# Design review: a nanobody against the repressor AseR

## The surface and the starting design

The nanobody covers a mixed surface on HTH-type transcriptional repressor AseR, from Bacillales. At one end, a charged helix tip runs into a short loop beside a strand bearing an exposed aromatic ring. At the other, a helix offers a greasy patch and leads into a second loop. Basic side chains are scattered throughout, with a few acidic ones among them.

Nothing here was measured at the bench: the structures are modelled, and each effect is a computed judgement of the interface. Whether any of these designs binds is unknown. Numbering runs sequentially along each chain shown.

Target sequence: MFSYSNAEQILKAMGEETRLKIISYLTRDSFCVCELVELLQMSQPSISQHLKRLREVDIVLEERRGKWSFYSLNKKHEFYTLILHLVSMLPAKEENIQSLVVEGKRVLCE

Starting nanobody: QVQLVESGGGSVQAGGSLRLSCAASGYTDSIEEMAWFRQAPGKGDERVAVIYIEVGVANYADSVKGRFTISQDNAKNTVYLQMNSLKPEDTALYYCASRDDSSYRYQYQNWGQGTQVTVSS

The two are predicted to dock like this:
């Protein structure tokens, strides 16, 4: 059973526009940092800091694949169902993700 | 080992409704999500709806929100797409997909053959 303090920390980590966008993309697929840079049009250090905040509360998991780190949504997280509901209330990201398929950008992190 | 079969396509006038079905068979216990895609002539594939099977949450493309509803009947291993207020631009081949593995990258492992939906003005 988690506490009000744990819930506060999780909500504070999620309560930022860029991190909500990152979470929304991660409900669709896993991504490396360079893909999130392309999708969000933000610097790599900024994306990495946001991912660190989400990893600190276990919303986001990191997995190393060769020279790349891939980030995914933690499906076992206490807030997972809440996250899916929240994302369903926000604008869809499917068209932006499709733009990564052009010229093998998604394959560049492999 | 999952086979997906769509049904329910056809022709309808603008403003009409159709209900598509996607029946899953084979090793279905591990399916984590199912989705409906469509491919219109001259366009790429679009995921129009997804349902996360265990939690029962749905999400939609912006172009169909408020008009389409995805639902599931787990006893029959079937998902449905209720399409209301259809427009000519909804004309497409509609097909379903399932995903049961998230260890590296989420990719849909199983795809149906599709069912044609034609909306005339």
């Amino acid at each position: 059973m988690f506490s009000y303090s744990n819930a506060e920390q999780i909500l504070k980590a999620m309560g930022e526009e860029t991190r909500l966008k990152i979470i929304s993309y991660l409900t669709r697929d896993s991504f490396c940092v360079c893909e999130l840079v392309e999708l969000l049009q933000m610097s790599q250090p900024s994306i990495s800091q946001h991912l660190k905040r989400l990893r600190e509360v276990d919303i986001v998991l990191e997995e190393r694949r060769g020279k790349w780190s891939f980030y995914s949504l933690n499906k076992k997280h206490e807030f997972y169902t809440l996250i899916l509901h929240l994302v369903s209330m926000l604008p869809a990201k499917e068209e932006n993700i499709q733009s990564l398929v052009v010229e093998g950008k998604r394959v560049l992190c492999e | 080992q999952v086979q997906l079969v769509e049904s329910g396509g056809g022709s309808v006038q603008a403003g009409g409704s159709l209900r598509l079905s996607c029946a899953a068979s084979g090793y279905t216990d591990s399916i984590e999500e199912m989705a409906w895609f469509r491919q219109a002539p001259g366009k790429g594939d679009e995921r129009v709806a997804v349902i996360y099977i265990e939690v029962g949450v749905a999400n939609y493309a912006d172009s169909v929100k408020g008009r389409f509803t995805i639902s599931q009947d787990n006893a029959k291993n079937t998902v449905y797409l209720q399409m209301n207020s259809l427009k000519p631009e909804d004309t497409a081949l509609y097909y379903c997909a399932s995903r049961d593995d998230s260890s590296y990258r989420y990719q849909y492992q199983n795809w149906g053959q599709g069912t044609q939906v034609t909306v005339s003005s």

In the starting model, the binder's CDR3 does much of the work. Its R105 forms a salt bridge with target E35 and packs on F70, though it also sits near the like-charged R106. Y104 packs on target R65 and bonds through its backbone to S30, while Y106 lies over R28, D29 and K75. The binder's R99 and R47 both sit close to target R28, like charge facing like.

In CDR1, E32 pairs with target K75. In CDR2, Y52 packs on target L84 and its side chain hydrogen-bonds to the backbone of T27, V57 packs on L84 and H85, and N59 rests on S88. Framework residues D62 and K65 reach the backbone of target A92 and L90. This design is the first reference.

## Y52I, S103L and R105L

This candidate replaces Y52, which packs on target L84 and bonds to the T27 backbone; R105, which pairs with E35 and packs on F70; and S103, which has no steady contact.

The predicted effect is strongly negative, and the reference stands. The model finds no reliable placement, so new contacts cannot be read. Leucine has no charge to offer E35, which may be part of the problem.

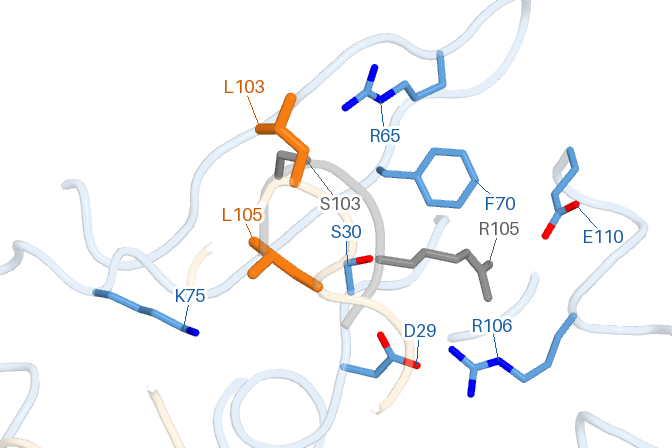
R105L and S103L laid onto the earlier pose near target S30, F70 and R106, with the old side chains gray, the new ones orange and the target's residues blue. The close-ups each come from a single predicted structure, whose polar contacts are dashed; the description keeps to bonds found in a majority of the models.

## E54K, S102K and Y104F

Here E54 has no steady contact and S102 only grazes target K75. Y104 packs on target R65, and its backbone bonds to S30.

The candidate ranks higher and becomes the reference. F104 keeps the backbone bond and the packing on R65, and now also lies against F70. Phenylalanine is less polar than tyrosine, which probably suits contact with another aromatic ring. Neither new lysine makes a steady contact, so their share in the gain is unclear.

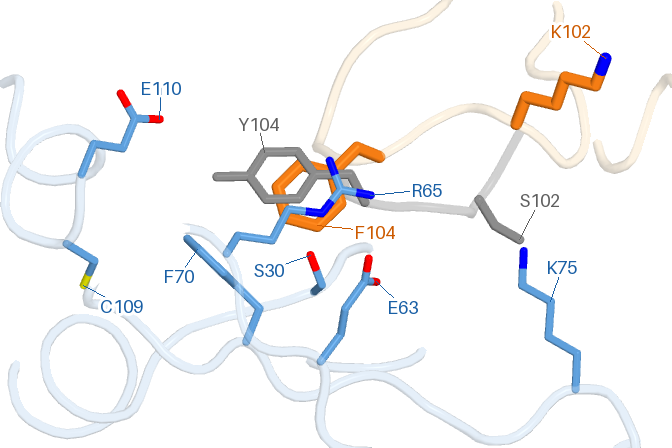
Y104F and S102K near target S30, R65, F70 and K75.

## Y52S, R105F and Y108N

Two central residues change again: Y52, on target L84 and the T27 backbone, and R105, on E35 and F70. The third, Y108, makes only light contact with target R28.

This set is predicted to destabilize the complex severely, so the reference is kept. No dependable pose emerges. Phenylalanine could in principle meet F70, but it cannot replace arginine's charge beside E35, a plausible contributor to the fall.

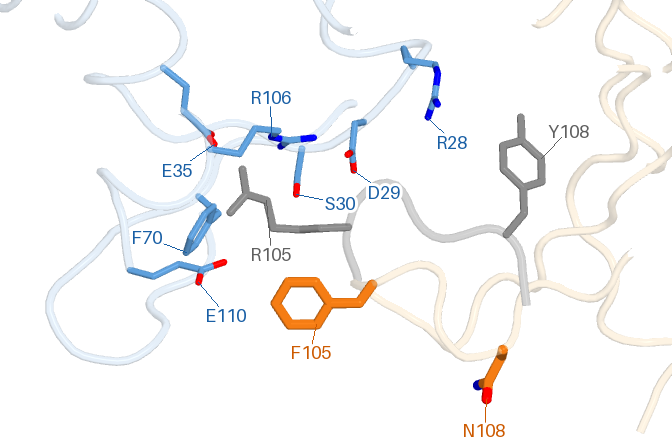
R105F and Y108N laid onto the earlier pose near target R28, E35 and F70.

## Y52R and R105G

Y52 again starts from its place on target L84 and the T27 backbone, and R105 from its salt bridge with E35 and packing on F70.

Predicted affinity falls sharply, and the reference does not change. The binder is not placed with any confidence. Glycine has no side chain with which to reach E35 or F70, so a loss there is likely, but the arginine at 52 changes at the same time and the two effects cannot be separated.

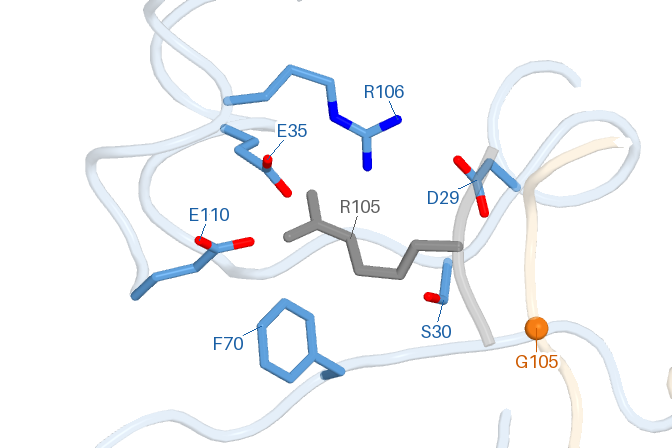
R105G laid onto the earlier pose near target S30, E35 and F70.

## V55L, V57S and Y106E

V55 lightly touches target T81 and L84, while V57 packs on L84 and H85. Y106 packs on target D29 and bonds to it through its backbone.

The combination is predicted to be highly deleterious and is dropped. The model gives no trustworthy interface. One likely factor is charge: glutamate at 106 would bring a negative group towards the negative D29. Serine at 57 also gives up greasy surface facing L84.

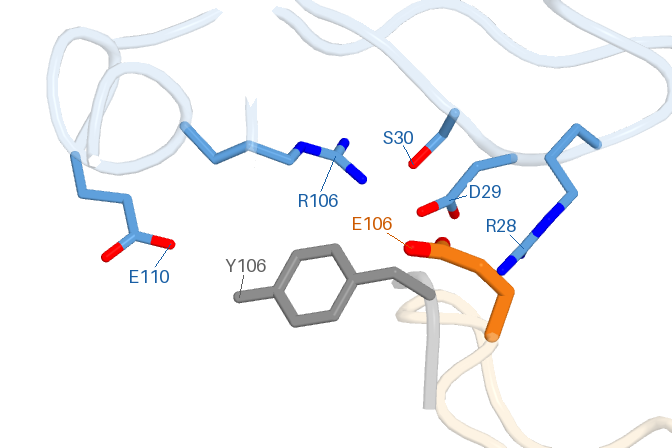
Y106E laid onto the earlier pose near target R28, D29 and S30.

## Y52M and F104D

Y52 packs on target L84 and bonds to the T27 backbone. F104 packs on R65 and F70, with its backbone bonded to S30.

The candidate ranks far lower, leaving the reference in place. Again, no pose can be relied on. Aspartate could attract R65, but it is small and charged, a poor substitute for a ring against F70. That may explain part of the drop.

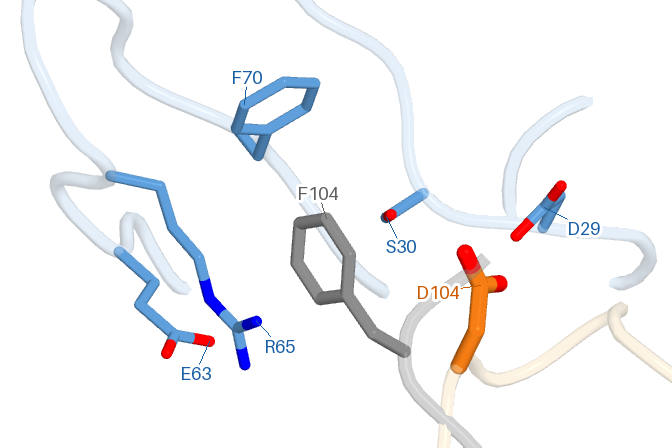
F104D laid onto the earlier pose near target S30, R65 and F70.

## E32D and Q107G

In the current reference, E32 just grazes target K75 and Q107 has no steady contact.

The predicted effect is positive, and both replacements are carried forward. D32 now forms a salt bridge with K75, and G107 lightly touches R28 and D29, although neighbouring Y106 loses its packing on D29. The regained charge pair is the likeliest reason, but the glycine arrives with it and may share the credit.

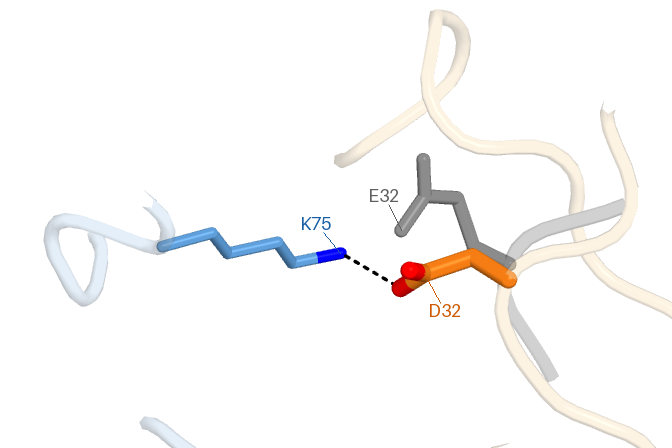
E32D beside target K75.

## V57S and G107Y

V57 packs on target L84 and H85. G107 lightly touches R28 and D29.

Together these are predicted to destabilize the complex by a wide margin, and the reference holds. No interface is placed reliably. Serine is smaller and more polar than valine, so it should cover L84 less well. The much bulkier tyrosine at 107 may also crowd the loop.

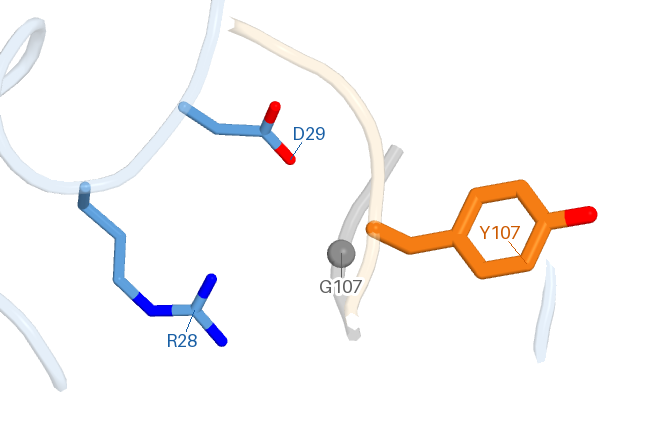
G107Y laid onto the earlier pose near target R28 and D29.

## D32T and Y52F

D32 holds the salt bridge with target K75. Y52 packs on L84, without its earlier bond to T27.

Predicted affinity drops heavily, so neither replacement is kept. The contacts cannot be read with confidence. Threonine is uncharged and cannot pair with K75, a likely cost. Whether losing the tyrosine hydroxyl matters cannot be told from this pair.

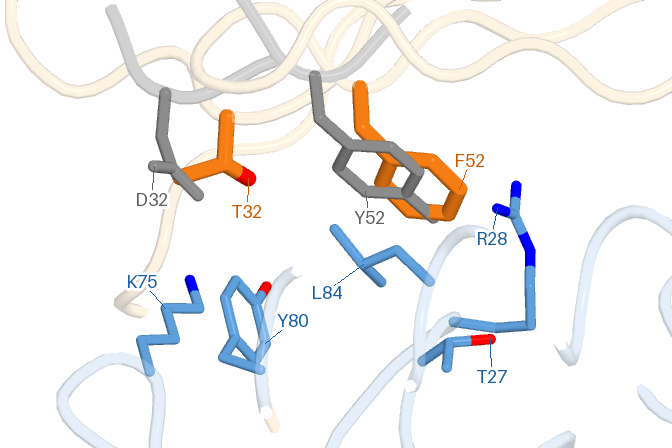
Y52F and D32T near target T27, K75 and L84.

## N59Y, R105Y and Y108G

N59 packs on target S88, R105 currently packs on S30, and Y108 lightly touches R28.

The candidate ranks far below the reference, which remains. The model commits to no clear pose. Tyrosine at 105 keeps bulk but lacks arginine's positive charge, a possible contributor. The other two replacements blur the cause.

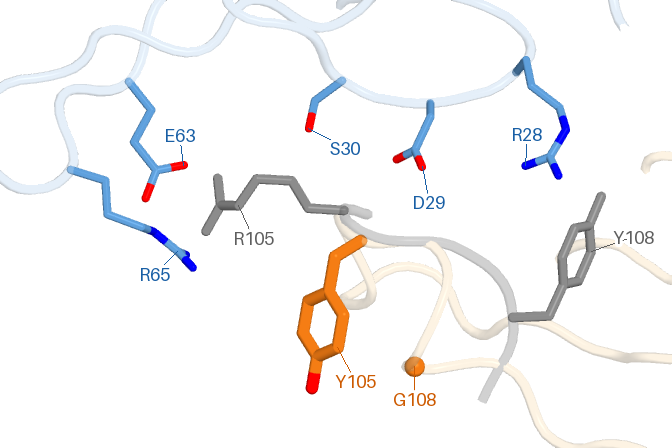
R105Y and Y108G laid onto the earlier pose near target R28, S30 and R65.

## G56N, R99K and Y106G

G56 has no steady contact. R99 bonds to the backbone of target R28, despite the like charge there, and forms a salt bridge with D29. Y106 only brushes D29.

The set is predicted to stabilize the complex and becomes the reference. K99 keeps the bond to the R28 backbone but loses the salt bridge. G106 bonds to D29 through its backbone, and F104 regains its backbone bond to S30. These backbone bonds may outweigh the lost charge pair, though no single replacement can claim the gain. N56 touches nothing steadily.

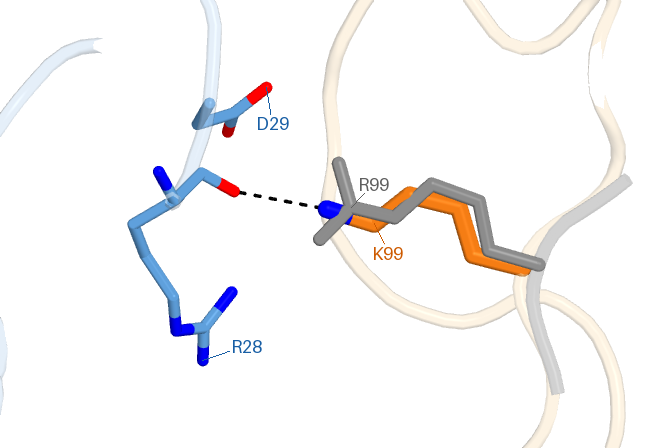
R99K near target R28 and D29.

## Y52W, D101E and S103A

Y52 packs on target L84, while D101 and S103 have no steady contact.

The predicted effect is neutral, and the reference is retained. W52 still packs on L84, E101 lightly touches K75, and A103 remains without contact. Tryptophan is also a large aromatic, which probably explains why the packing survives.

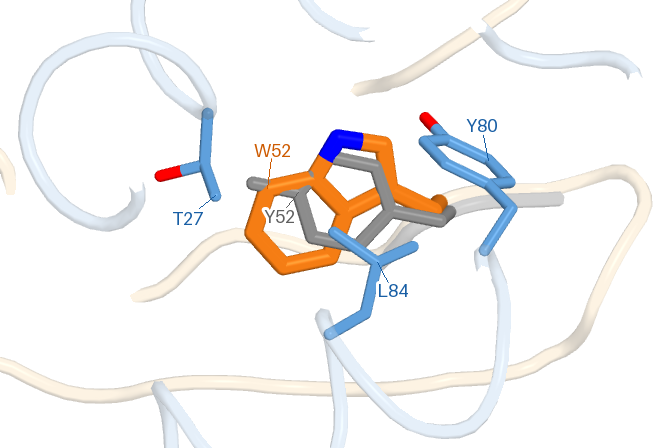
Y52W near target T27, Y80 and L84.

## Y52W, K99R and D101E

Y52 packs on target L84, K99 bonds to the R28 backbone, and D101 has no steady contact.

This candidate ranks level with the reference, which stays. W52 keeps its place on L84, and E101 again only brushes K75. R99 retains the backbone bond and restores the salt bridge with D29, yet no predicted gain follows. The contacts do not explain why.

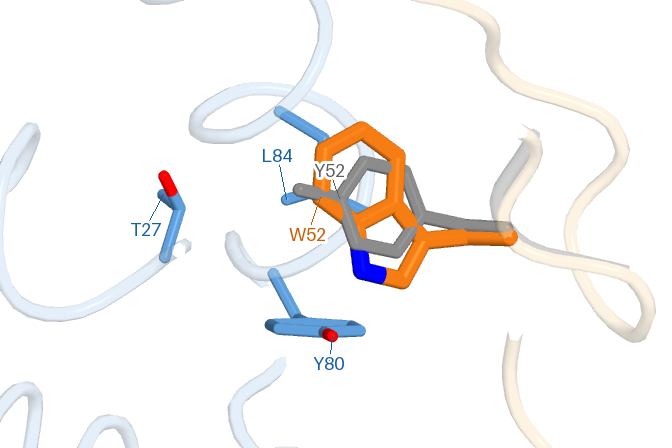
Y52W near target T27, Y80 and L84, here in the candidate that also carries K99R.

## D32S, Y52F and Y108D

D32 pairs with target K75, Y52 packs on L84, and Y108 lightly touches R28.

The set is predicted to be strongly deleterious, and the reference is unchanged. Here the contacts can be read: F52 still packs on L84, but S32 only grazes K75, D108 makes no steady contact, and F104 loses its packing on E63. Uncharged serine cannot replace the salt bridge, the most evident loss.

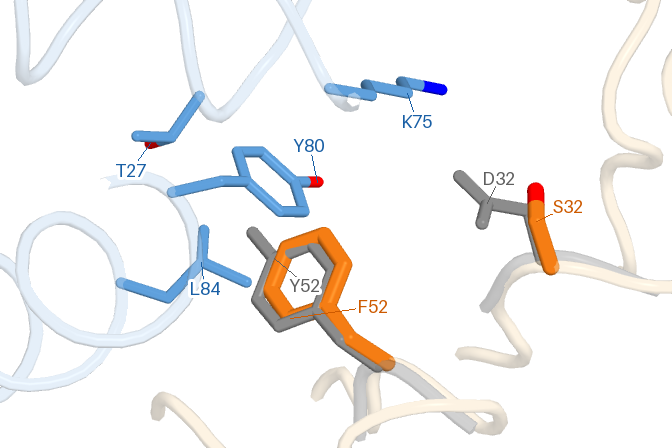
Y52F and D32S near target T27, K75 and L84.

## D32T, F104Y and Y108K

D32 pairs with target K75. F104 packs on E63, R65 and F70, and its backbone bonds to S30. Y108 lightly touches R28.

Predicted affinity falls by a large step, so the reference stays. T32 barely meets K75, Y104 keeps only its packing on R65, and K108 has no steady contact. R47 gains packing on R28, and Y52 regains its bond to the T27 backbone, but neither rescues the candidate. The lost charge at 32 and the more polar ring at 104 are both plausible causes.

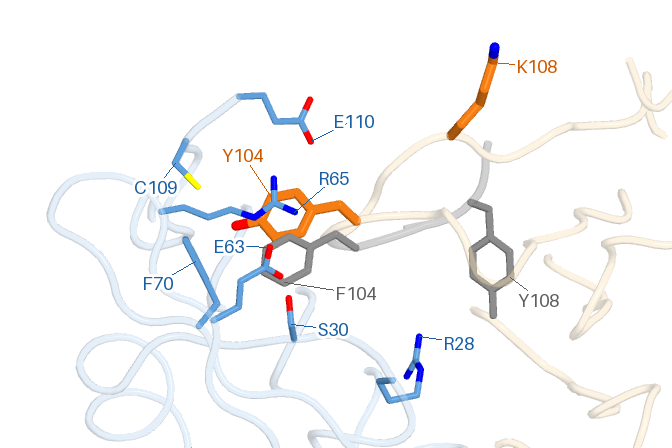
F104Y and Y108K near target R28, S30, R65 and F70.

## Y52L, V57N and R105H

Y52 packs on target L84, and V57 on L84 and H85. R105 pairs with E35, packs on F70 and bonds to the S30 backbone.

The predicted effect is severely negative, and nothing is carried forward. No pose is firm enough to interpret. Histidine is shorter than arginine and less reliably charged, so it may serve E35 poorly. Polar asparagine is also a weaker match for L84 than valine.

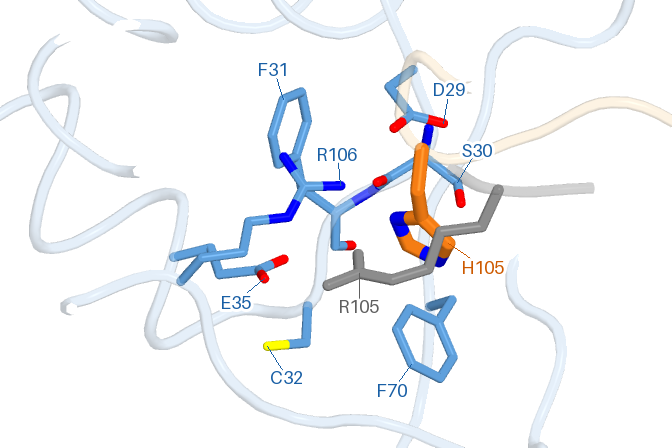
R105H laid onto the earlier pose near target S30, E35, F70 and R106.

## K99Y, K102S and F104R

K99 bonds to the backbone of target R28, and K102 has no steady contact. F104 packs on E63, R65 and F70, with a backbone bond to S30.

The candidate ranks far lower, and the reference stands. The binder's placement is again unreliable. Arginine at 104 would put positive charge beside R65, a likely penalty, though K99 is lost in the same step.

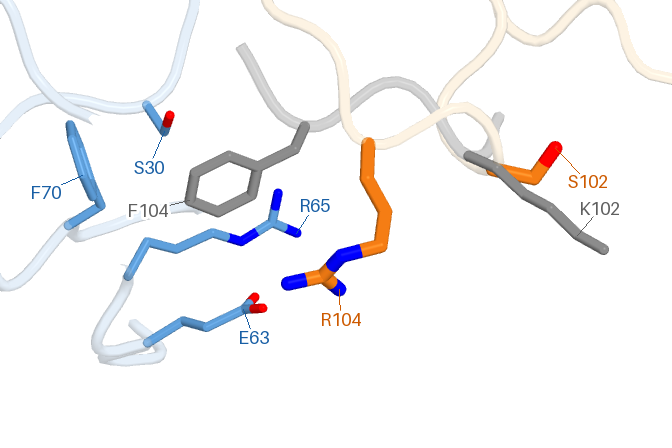
F104R and K102S laid onto the earlier pose near target S30, E63, R65 and F70.

## The design that remains

The overall best is the reference set by G56N, R99K and Y106G, which also carries E54K, S102K, Y104F, E32D and Q107G. It ranks far higher than the starting design, and its modelled interface is held with moderate confidence.

Final nanobody: QVQLVESGGGSVQAGGSLRLSCAASGYTDSIDEMAWFRQAPGKGDERVAVIYIKVNVANYADSVKGRFTISQDNAKNTVYLQMNSLKPEDTALYYCASKDDKSFRGGYQNWGQGTQVTVSS

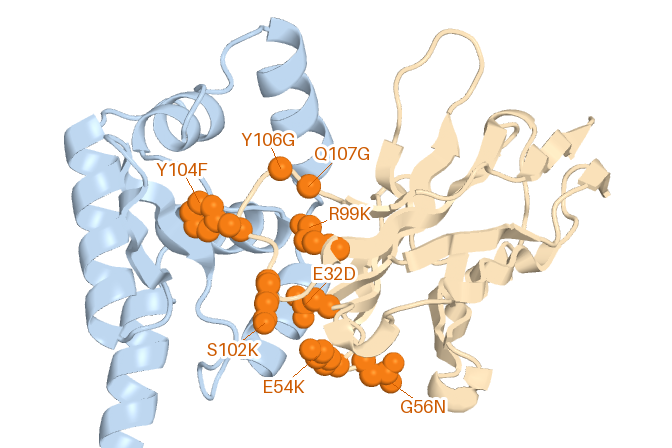
The whole final complex, with the target pale blue, the binder pale orange and the side chains that differ from the start shown as orange spheres.

## What this target wants from a binder

The predictions favor a binder that matches charge at a few points and lays greasy or aromatic surface between them. Most replacements came in groups, so these lessons are leanings, not isolated effects.

Position 32 favors a short acidic side chain facing target K75. Aspartate appears in a gain, while candidates with uncharged threonine or serine fall sharply.

Position 105 favors arginine, which can pair with target E35 and pack on F70. Every candidate that replaces it, whether with a greasy, aromatic, tiny or histidine side chain, does much worse.

Position 104 favors phenylalanine against target R65 and F70. Candidates with aspartate, arginine or a return to tyrosine all drop, each with other changes alongside.

Position 52 favors a large aromatic on target L84. Tyrosine and tryptophan both hold up. Phenylalanine appears only in candidates that also lose the acid at 32, so its own effect is open. Aliphatic, small polar and basic choices appear only in heavy losses.

Position 57 favors valine beside target L84 and H85; polar serine and asparagine appear only in candidates that fall.

Position 99 tolerates lysine or arginine near the R28 backbone, and adding the D29 salt bridge brings no predicted benefit. At 106 and 107, glycine appears in gains, while glutamate at 106 and tyrosine at 107 appear in losses.

What to avoid, then, is removing the charges that face K75 and E35, placing polar groups against L84, or bringing acid towards D29. Y108 touches the target only lightly, yet every candidate that changes it falls; since other key residues change each time, its own importance remains unsettled.